# Fitting a nanobody to RelE/StbE

How can a binder cover greasy side chains without stranding the charges beside them? The bacterial mRNA interferase RelE/StbE poses this problem at a site where hydrophobic strands lie among acidic helices and a basic loop. All structures and outcomes here come from computation, and none has been measured.

Target sequence: MPFEILYHPDVKLYDLQNIDKKTREKIKNVIEKRLRVAPQHYGKPLRKTLKGYWKLRVGDYRVVFKISGDEIWILGIIHRKDVY

Starting nanobody: QVQLVESGGGLVQPGGSLRLSCAASGSDFSRYTIGWYRQAPGKQRELVAHISRGGFEVYADSVKGRFTISRDNAKNTVYLQMNSLKPEDTAVYYCNEAKSLALVLLGVLREEHYSWGQGTQVTVSS

This is the structural model for those sequences.
Amino acid sequence: MPFEILYHPDVKLYDLQNIDKKTREKIKNVIEKRLRVAPQHYGKPLRKTLKGYWKLRVGDYRVVFKISGDEIWILGIIHRKDVY
Amino acid sequence: QVQLVESGGGLVQPGGSLRLSCAASGSDFSRYTIGWYRQAPGKQRELVAHISRGGFEVYADSVKGRFTISRDNAKNTVYLQMNSLKPEDTAVYYCNEAKSLALVLLGVLREEHYSWGQGTQVTVSS
């Protein structure tokens, strides 16, 4: 059974608010196509001290997520300019 | 900028408990993720716990199950309840705030993204 994708309310209320609608839909589509079936193939682990946390690159954005059982929680969507 | 003041540090025996408080002052406490880092002598500053605007809690693996973070937006205060303390928890504990939980999780520590408190010493010793 594929993973269930859940968006944390902070992502809906804050991160996505700063992204235009077309780009939001593109990012959501990539998240759901890739992470539903193969989150560990497309994602990279964040840090050894935070097991279960992952990142995914989508164009100019980084998506931070957590794998918990058969659920994937999207915890952040941030532009690369704010990372580097 | 938010100003952050830590309190609650001290000397405690192994197995004991302490509760740290971080009082924030600024225009909008609820817009930031707030949490705790710690630094032991000769070590790099490391994430302990963070709590997002919406209440999502992150814990470093080394403290999970022993520490609990909480926030009271009405009082502009974040708490860290530290139970089952070990000598390796000895460090200066810093409160900090960041614009997003993603920055904290990604390990982005550039100064323009964070505000830091002065720190409070926690010493766990028999």
């Amino acid at each position: 059974m594929p993973f269930e994708i859940l968006y944390h309310p902070d992502v809906k209320l804050y991160d996505l608010q700063n992204i235009d609608k077309k780009t939001r839909e593109k990012i959501k589509n990539v998240i759901e196509k890739r992470l539903r079936v193969a989150p560990q193939h497309y994602g990279k682990p964040l840090r050894k001290t935070l097991k279960g946390y992952w990142k995914l690159r989508v164009g100019d954005y980084r998506v931070v997520f957590k794998i918990s059982g058969d659920e994937i929680w999207i915890l952040g969507i941030i532009h690369r300019k704010d990372v580097y | 900028q938010v100003q952050l003041v830590e309190s609650g540090g001290g000397l405690v025996q192994p197995g004991g408990s302490l509760r740290l408080s971080c009082a924030a002052s600024g225009s909008d406490f609820s817009r930031y993720t707030i949490g705790w880092y710690r630094q032991a002598p000769g070590k790099q500053r490391e994430l302990v716990a963070h709590i997002s605007r919406g209440g999502f809690e992150v814990y470093a693996d080394s403290v999970k199950g022993r520490f609990t973070i909480s926030r009271d937006n009405a009082k502009n205060t974040v708490y860290l309840q530290m139970n089952s303390l070990k000598p390796e928890d000895t460090a200066v504990y810093y409160c900090n705030e960041a614009k997003s939980l993603a920055l904290v999780l990604l390990g982005v520590l550039r100064e323009e993204h964070y505000s830091w408190g002065q720190g409070t010493q926690v010493t766990v010793s028999s």

Numbering is sequential along each chain, not by an antibody scheme. Edits are always in the binder, mostly in its binding loops (CDRs). Each variant is made from and compared with the running best, initially the starting nanobody.

## CDR2 and CDR3 along the target's strands

What does Y59D+L103D+L105T do?

Prediction: It is strongly deleterious, and no reliable pose emerges. Binder Y59 only grazes target L50, but L103 covers target I78, and L105 rests on target Y53, V64 and L75. Polar replacements probably suit this greasy patch poorly.

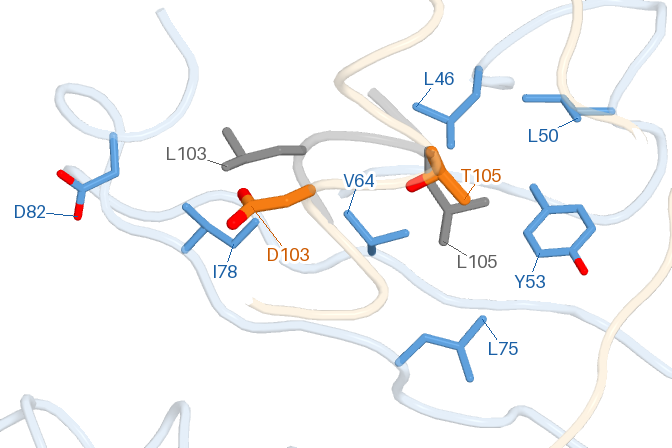
L105T and L103D near target Y53, V64, L75 and I78, with old side chains gray, new ones orange and target residues blue. Only one of the repeated predictions is pictured each time, with dashes for its possible hydrogen bonds; the description keeps to bonds found in a majority of the models.

How does R53Q+A102Q+H113N compare?

Prediction: It scores below the running best. Binder position 53 moves from target Y14 to D10, and Q102 trades target I78 for G76 and a hydrogen bond to D15. Binder N113 loses the histidine's hold on target D82. The new bond apparently cannot offset the losses.

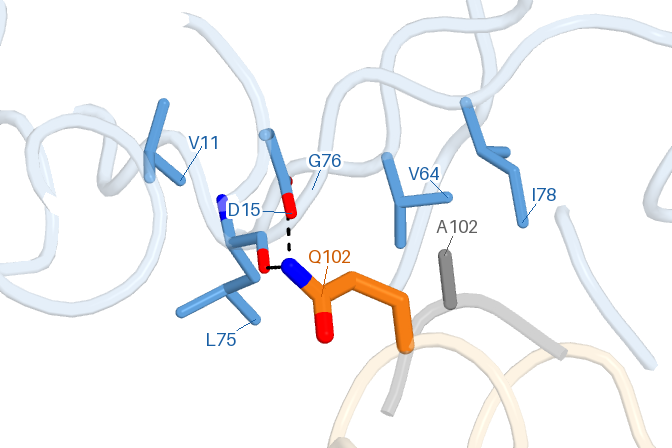
A102Q with target D15, G76 and I78.

What follows from F56L+L103Y+H113Y?

Prediction: The combination is neutral. Binder L56 still meets target H8 and L75, Y103 keeps target I78 and adds D82, and Y113 retains a hydrogen bond to D82. Much the same surface stays covered.

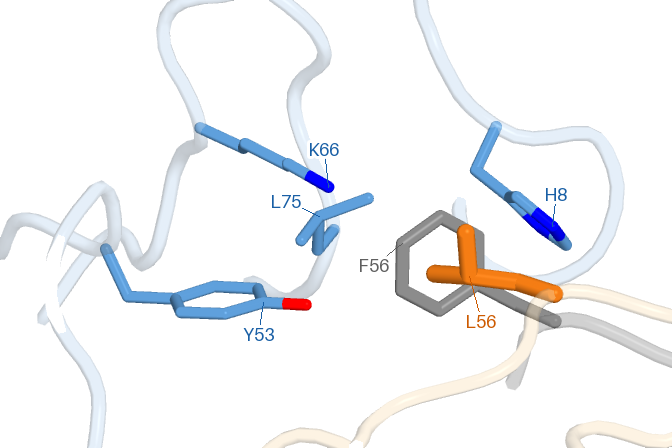
F56L with target H8 and L75.

What about L103F+L105Q+L106F, all in CDR3?

Prediction: This is a far poorer predicted binder, with no dependable placement. The original leucines cover target Y53, K55, V64, L75 and I78. An amide at binder position 105 may be too polar, and the rings may fit awkwardly.

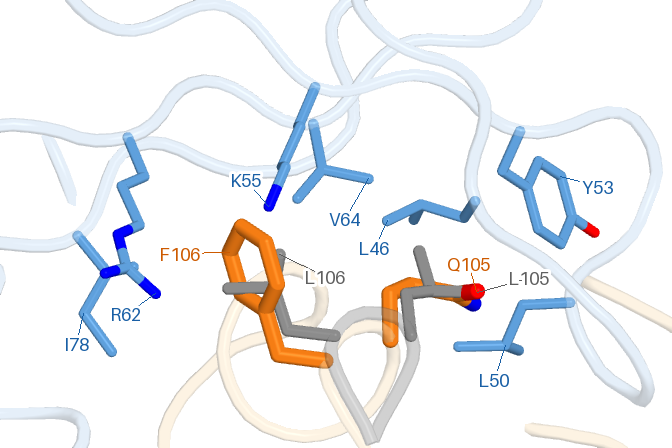
L106F and L105Q near target Y53, K55, V64 and I78.

How does S52I+F56L+V58I fare in CDR2?

Prediction: It is computed to be unfavorable. Binder I52 exchanges a hydrogen bond to target D10 for contact with H8, while L56 only brushes target H8 and L75. Binder I58 stays on target Y53. Since F56L also appears in the neutral variant, its neighbors may matter here.

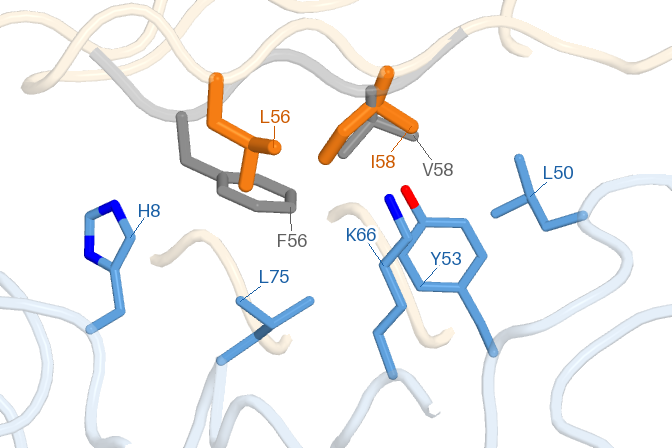
F56L and V58I with target H8, Y53 and L75.

## The helical edge and adjoining strands

What happens with I34R+S100R, in CDR1 and CDR3?

Prediction: The pair is beneficial, and both edits carry forward. Binder S100 hardly reaches target I78, whereas R100 lies against target Y14 and forms a salt bridge with D15. Position 34 makes no steady contact before or after, so the charge pairing is the likelier cause, though it is not isolated. Binder S52 also switches its hydrogen bond from target D10 to H8.

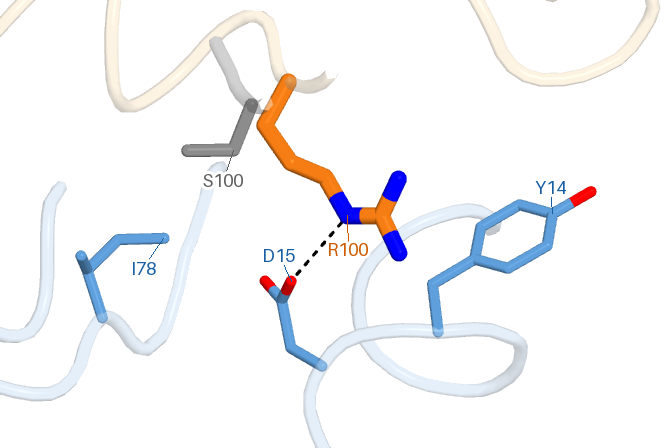
S100R with target Y14, D15 and I78.

What is the effect of R31F+V58P+L106F?

Prediction: It scores far below the running best. Binder positions 31 and 58 let go of target Y14 and Y53, respectively. F106 leaves target V64 and I78 and merely skims K55 and R62. The pose shifts, and binder framework residues L47 and D61 lose contact with target L50.

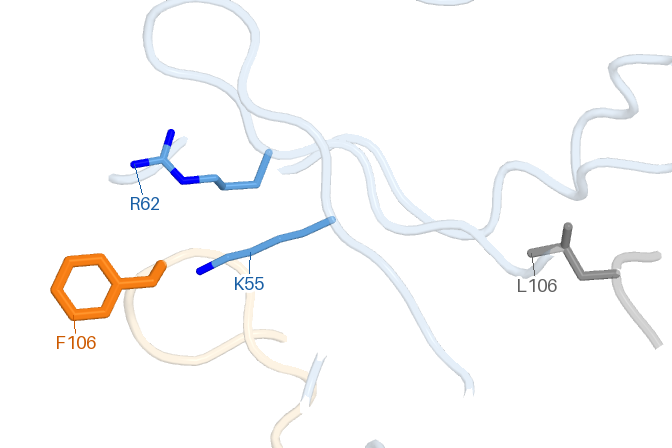
L106F near target K55 and R62, with the old binder laid onto the new pose.

Where does F56Y+R100I+A102F lead?

Prediction: The edits are very harmful, leaving the pose uncertain. Isoleucine cannot keep the salt bridge to target D15. A ring replacing binder A102 may crowd target V64 and I78, while Y56 adds a hydroxyl where phenylalanine meets target H8, W73 and L75.

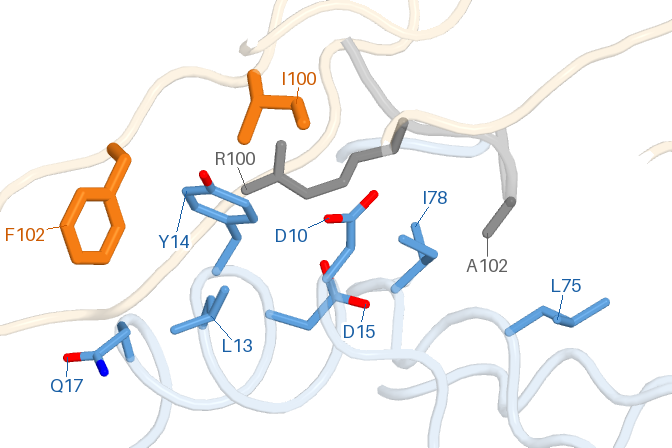
A102F and R100I near target Y14, D15 and I78, with the variant laid onto the earlier pose.

What does G54S+A102V+L109R bring?

Prediction: This is a better predicted binder and becomes the running best. Unlike the glycine, binder S54 hydrogen-bonds to target H8 and touches P9. V102 keeps target V64 and I78 and adds G76, while position 109 still lacks a steady partner. Both small additions plausibly improve the fit.

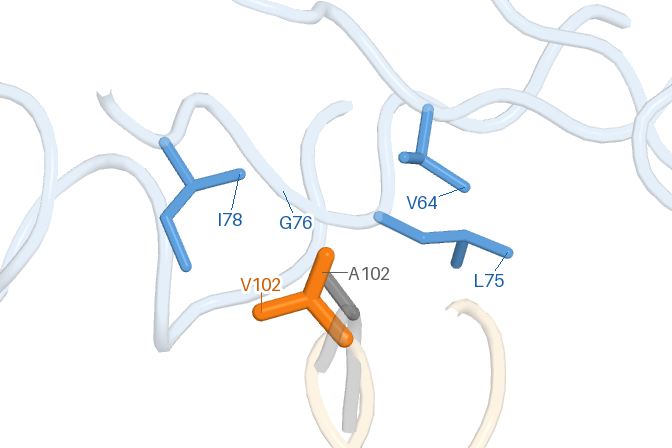
A102V with target V64, G76 and I78.

And R100Y+V102M?

Prediction: The pair is deleterious. Binder Y100 gives up the salt bridge to target D15 and settles on I78. M102 extends its reach to target R62 and V63, but the wider packing seems not to repay the lost charge pair.

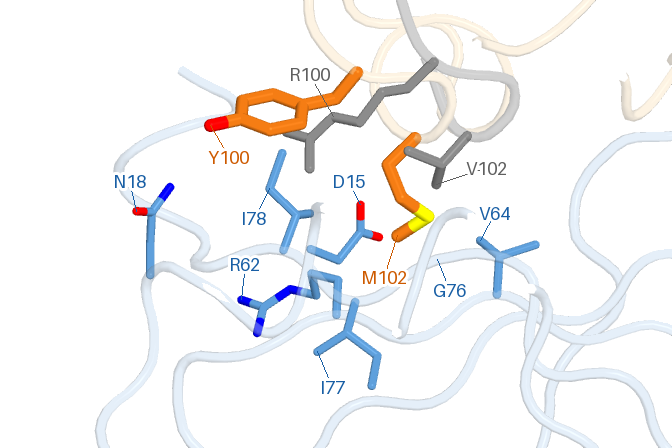
V102M and R100Y with target D15, R62, V64 and I78.

## CDR3 between the target's loop and helices

How does L103I+L105E+G107L perform?

Prediction: It is highly unfavorable, and the model finds no convincing complex. Binder L103 and G107 only graze target I78 and R47. L105, however, sits on target Y53, V64 and L75, where burying a carboxylate would probably be costly.

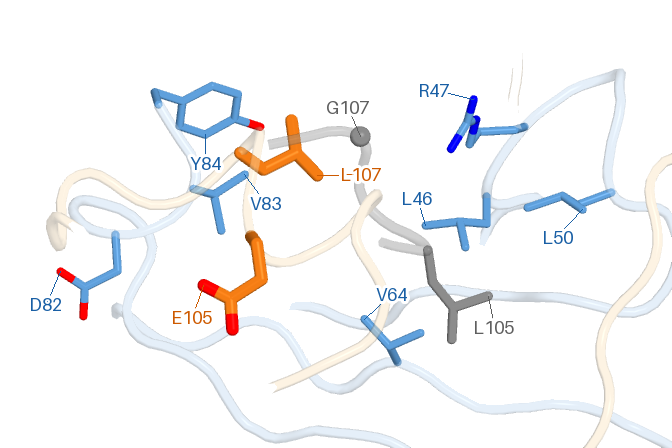
G107L and L105E near target R47, L50 and V64, with the variant laid onto the earlier pose.

What comes of R100K+V108L?

Prediction: The variant scores below the running best. Binder L108 keeps valine's contact with target V83, but K100 only brushes target D15 and N18, and the salt bridge disappears. Arginine's reach and broad charged head may matter beyond charge alone.

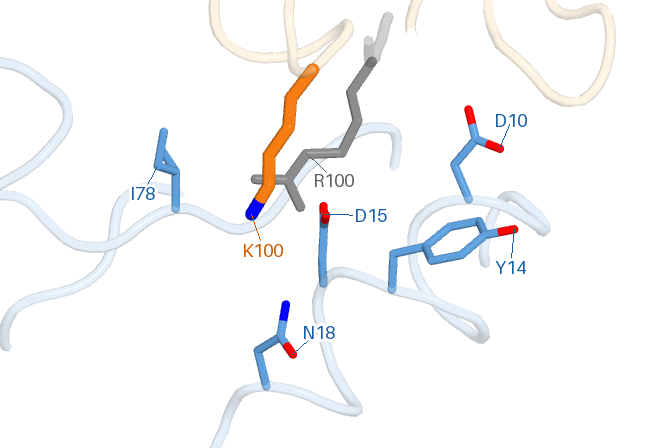
R100K with target Y14, D15 and N18.

What about S52Y+R100S+L106D?

Prediction: These edits are strongly harmful, yielding no trustworthy pose. They remove the binder side chains that hydrogen-bond to target H8, pair with D15 and cover V64, respectively. Any of these losses could contribute.

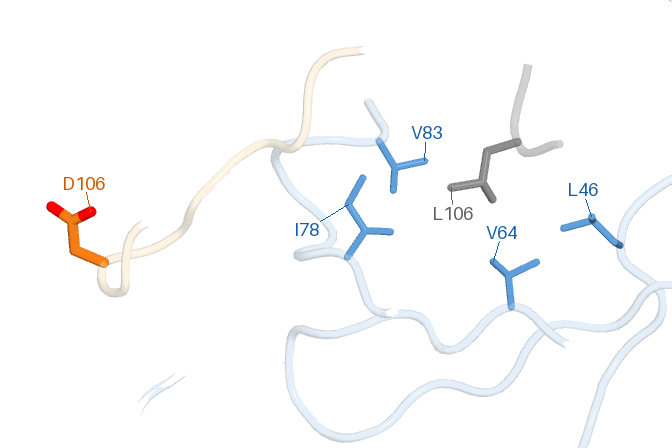
L106D near target V64 and I78, with the variant laid onto the earlier pose.

How does R53K+L103I+G107A compare?

Prediction: It is a much poorer predicted binder, whose placement is unresolved. In the running best, binder R53 forms a salt bridge with target D10 and a hydrogen bond with Y14, which lysine may not reproduce. The slight contacts of binder L103 and G107 explain little of so large a drop.

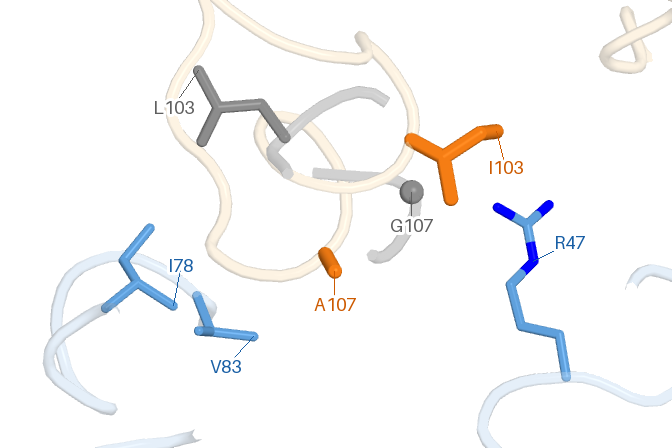
L103I and G107A near target R47 and I78, with the variant laid onto the earlier pose.

## CDR2 and the flanks of CDR3

What does R53P+V102F+L103D do?

Prediction: It scores far below the running best. Binder P53 still touches target Y14 but loses the arginine's polar bonds. F102 leaves target G76 and I78 for L46, Y53 and L75, keeping V64, which suggests that a ring cannot sit where valine does. Binder position 103 remains marginal.

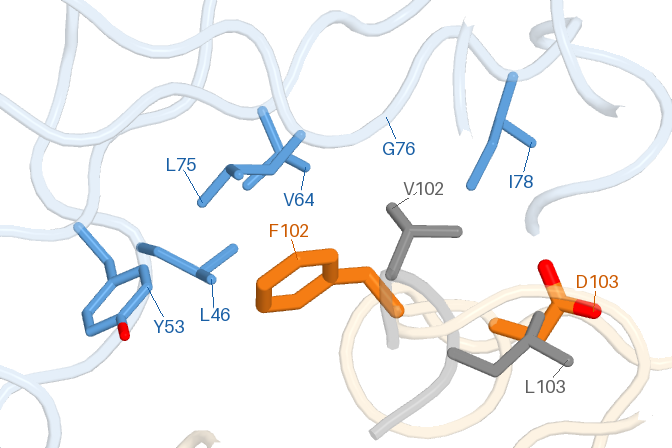
V102F and L103D with target L46, Y53, V64, L75 and I78.

What follows from R100N+R110P+E112D?

Prediction: The set is computed to be unfavorable. Binder N100 reduces the salt bridge with target D15 to a hydrogen bond, a plausible cost. P110 drops hydrogen bonds to the backbone of target K81 and Y84, and binder position 112 has no steady contact either way.

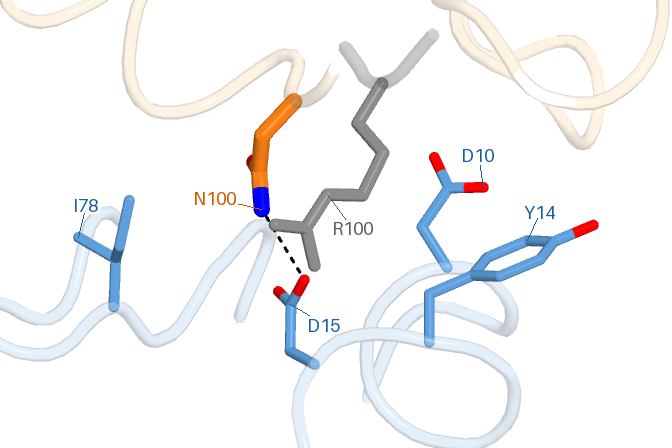
R100N with target Y14 and D15.

How does S54G+R100N fare?

Prediction: It is severely deleterious. Binder G54 exchanges target H8 and P9 for a backbone hydrogen bond to D10, and N100 scarcely reaches target D15. Weakening both attachments to this edge may explain the size of the fall.

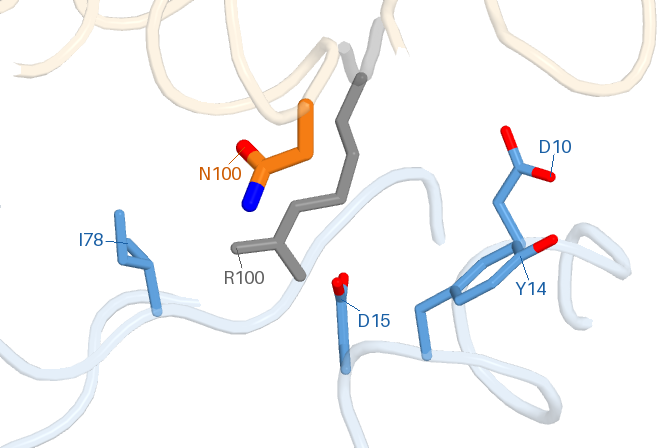
R100N with target D10, Y14 and D15.

What is the effect of L103Y+G107D+R110G?

Prediction: The edits are helpful, and all three are kept. Binder Y103 and D107, like their predecessors, only graze target I78 and R47, while G110 gives up the bonds to target K81 and Y84. These contacts do not explain the gain. Elsewhere, binder R100, V102 and L106 pick up target Y14, L75 and I78, respectively, although L105 loses V64, so the loop may be settling differently.

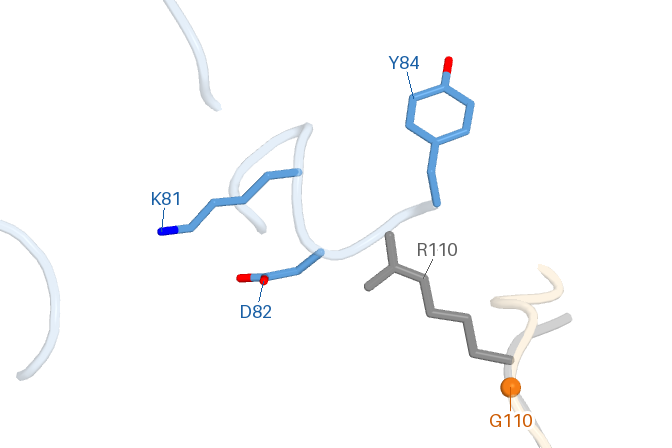
R110G with target K81, D82 and Y84.

## What this target asks of a binder

The best design overall carries I34R+G54S+S100R+A102V+L103Y+G107D+L109R+R110G. It scores far above the start, with a confidently modelled interface.

Final nanobody: QVQLVESGGGLVQPGGSLRLSCAASGSDFSRYTRGWYRQAPGKQRELVAHISRSGFEVYADSVKGRFTISRDNAKNTVYLQMNSLKPEDTAVYYCNEAKRLVYVLLDVRGEEHYSWGQGTQVTVSS

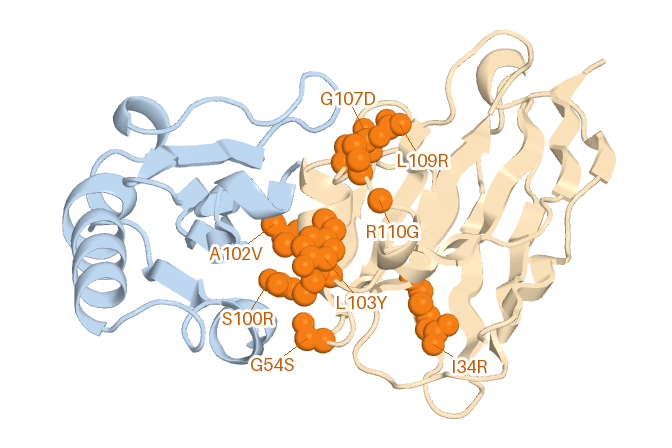
The final complex, target pale blue and binder pale orange, with side chains that differ from the start as orange spheres.

The predictions favor a hydrophobic center with polar edges, though edits always come in groups and individual credit is inferred. Binder V102, L105 and L106 cover target Y53, V64, L75 and I78, flanked by binder F56 and V58, with V108 on target V83.

At the acidic edge, they favor arginine at binder position 100, pairing with target D10 and D15 and lying against Y14. Every variant replacing it scores lower, even with lysine. Small hydroxyl side chains at binder positions 52 and 54 suit target H8, and binder R31 engages target Y14. Along the target's R47–K51 loop, binder D61, V104 and L105 supply hydrogen bonds involving backbone.

The models disfavor variants with polar or charged residues at binder position 105, phenylalanine or aspartate at 106, or side chains larger than valine at 102. Those replacing binder R53 also score lower, although it has no steady contact in the final model. Binder positions 103, 107 and 110 appear to allow some change, provided the hydrophobic center and charge pairing survive.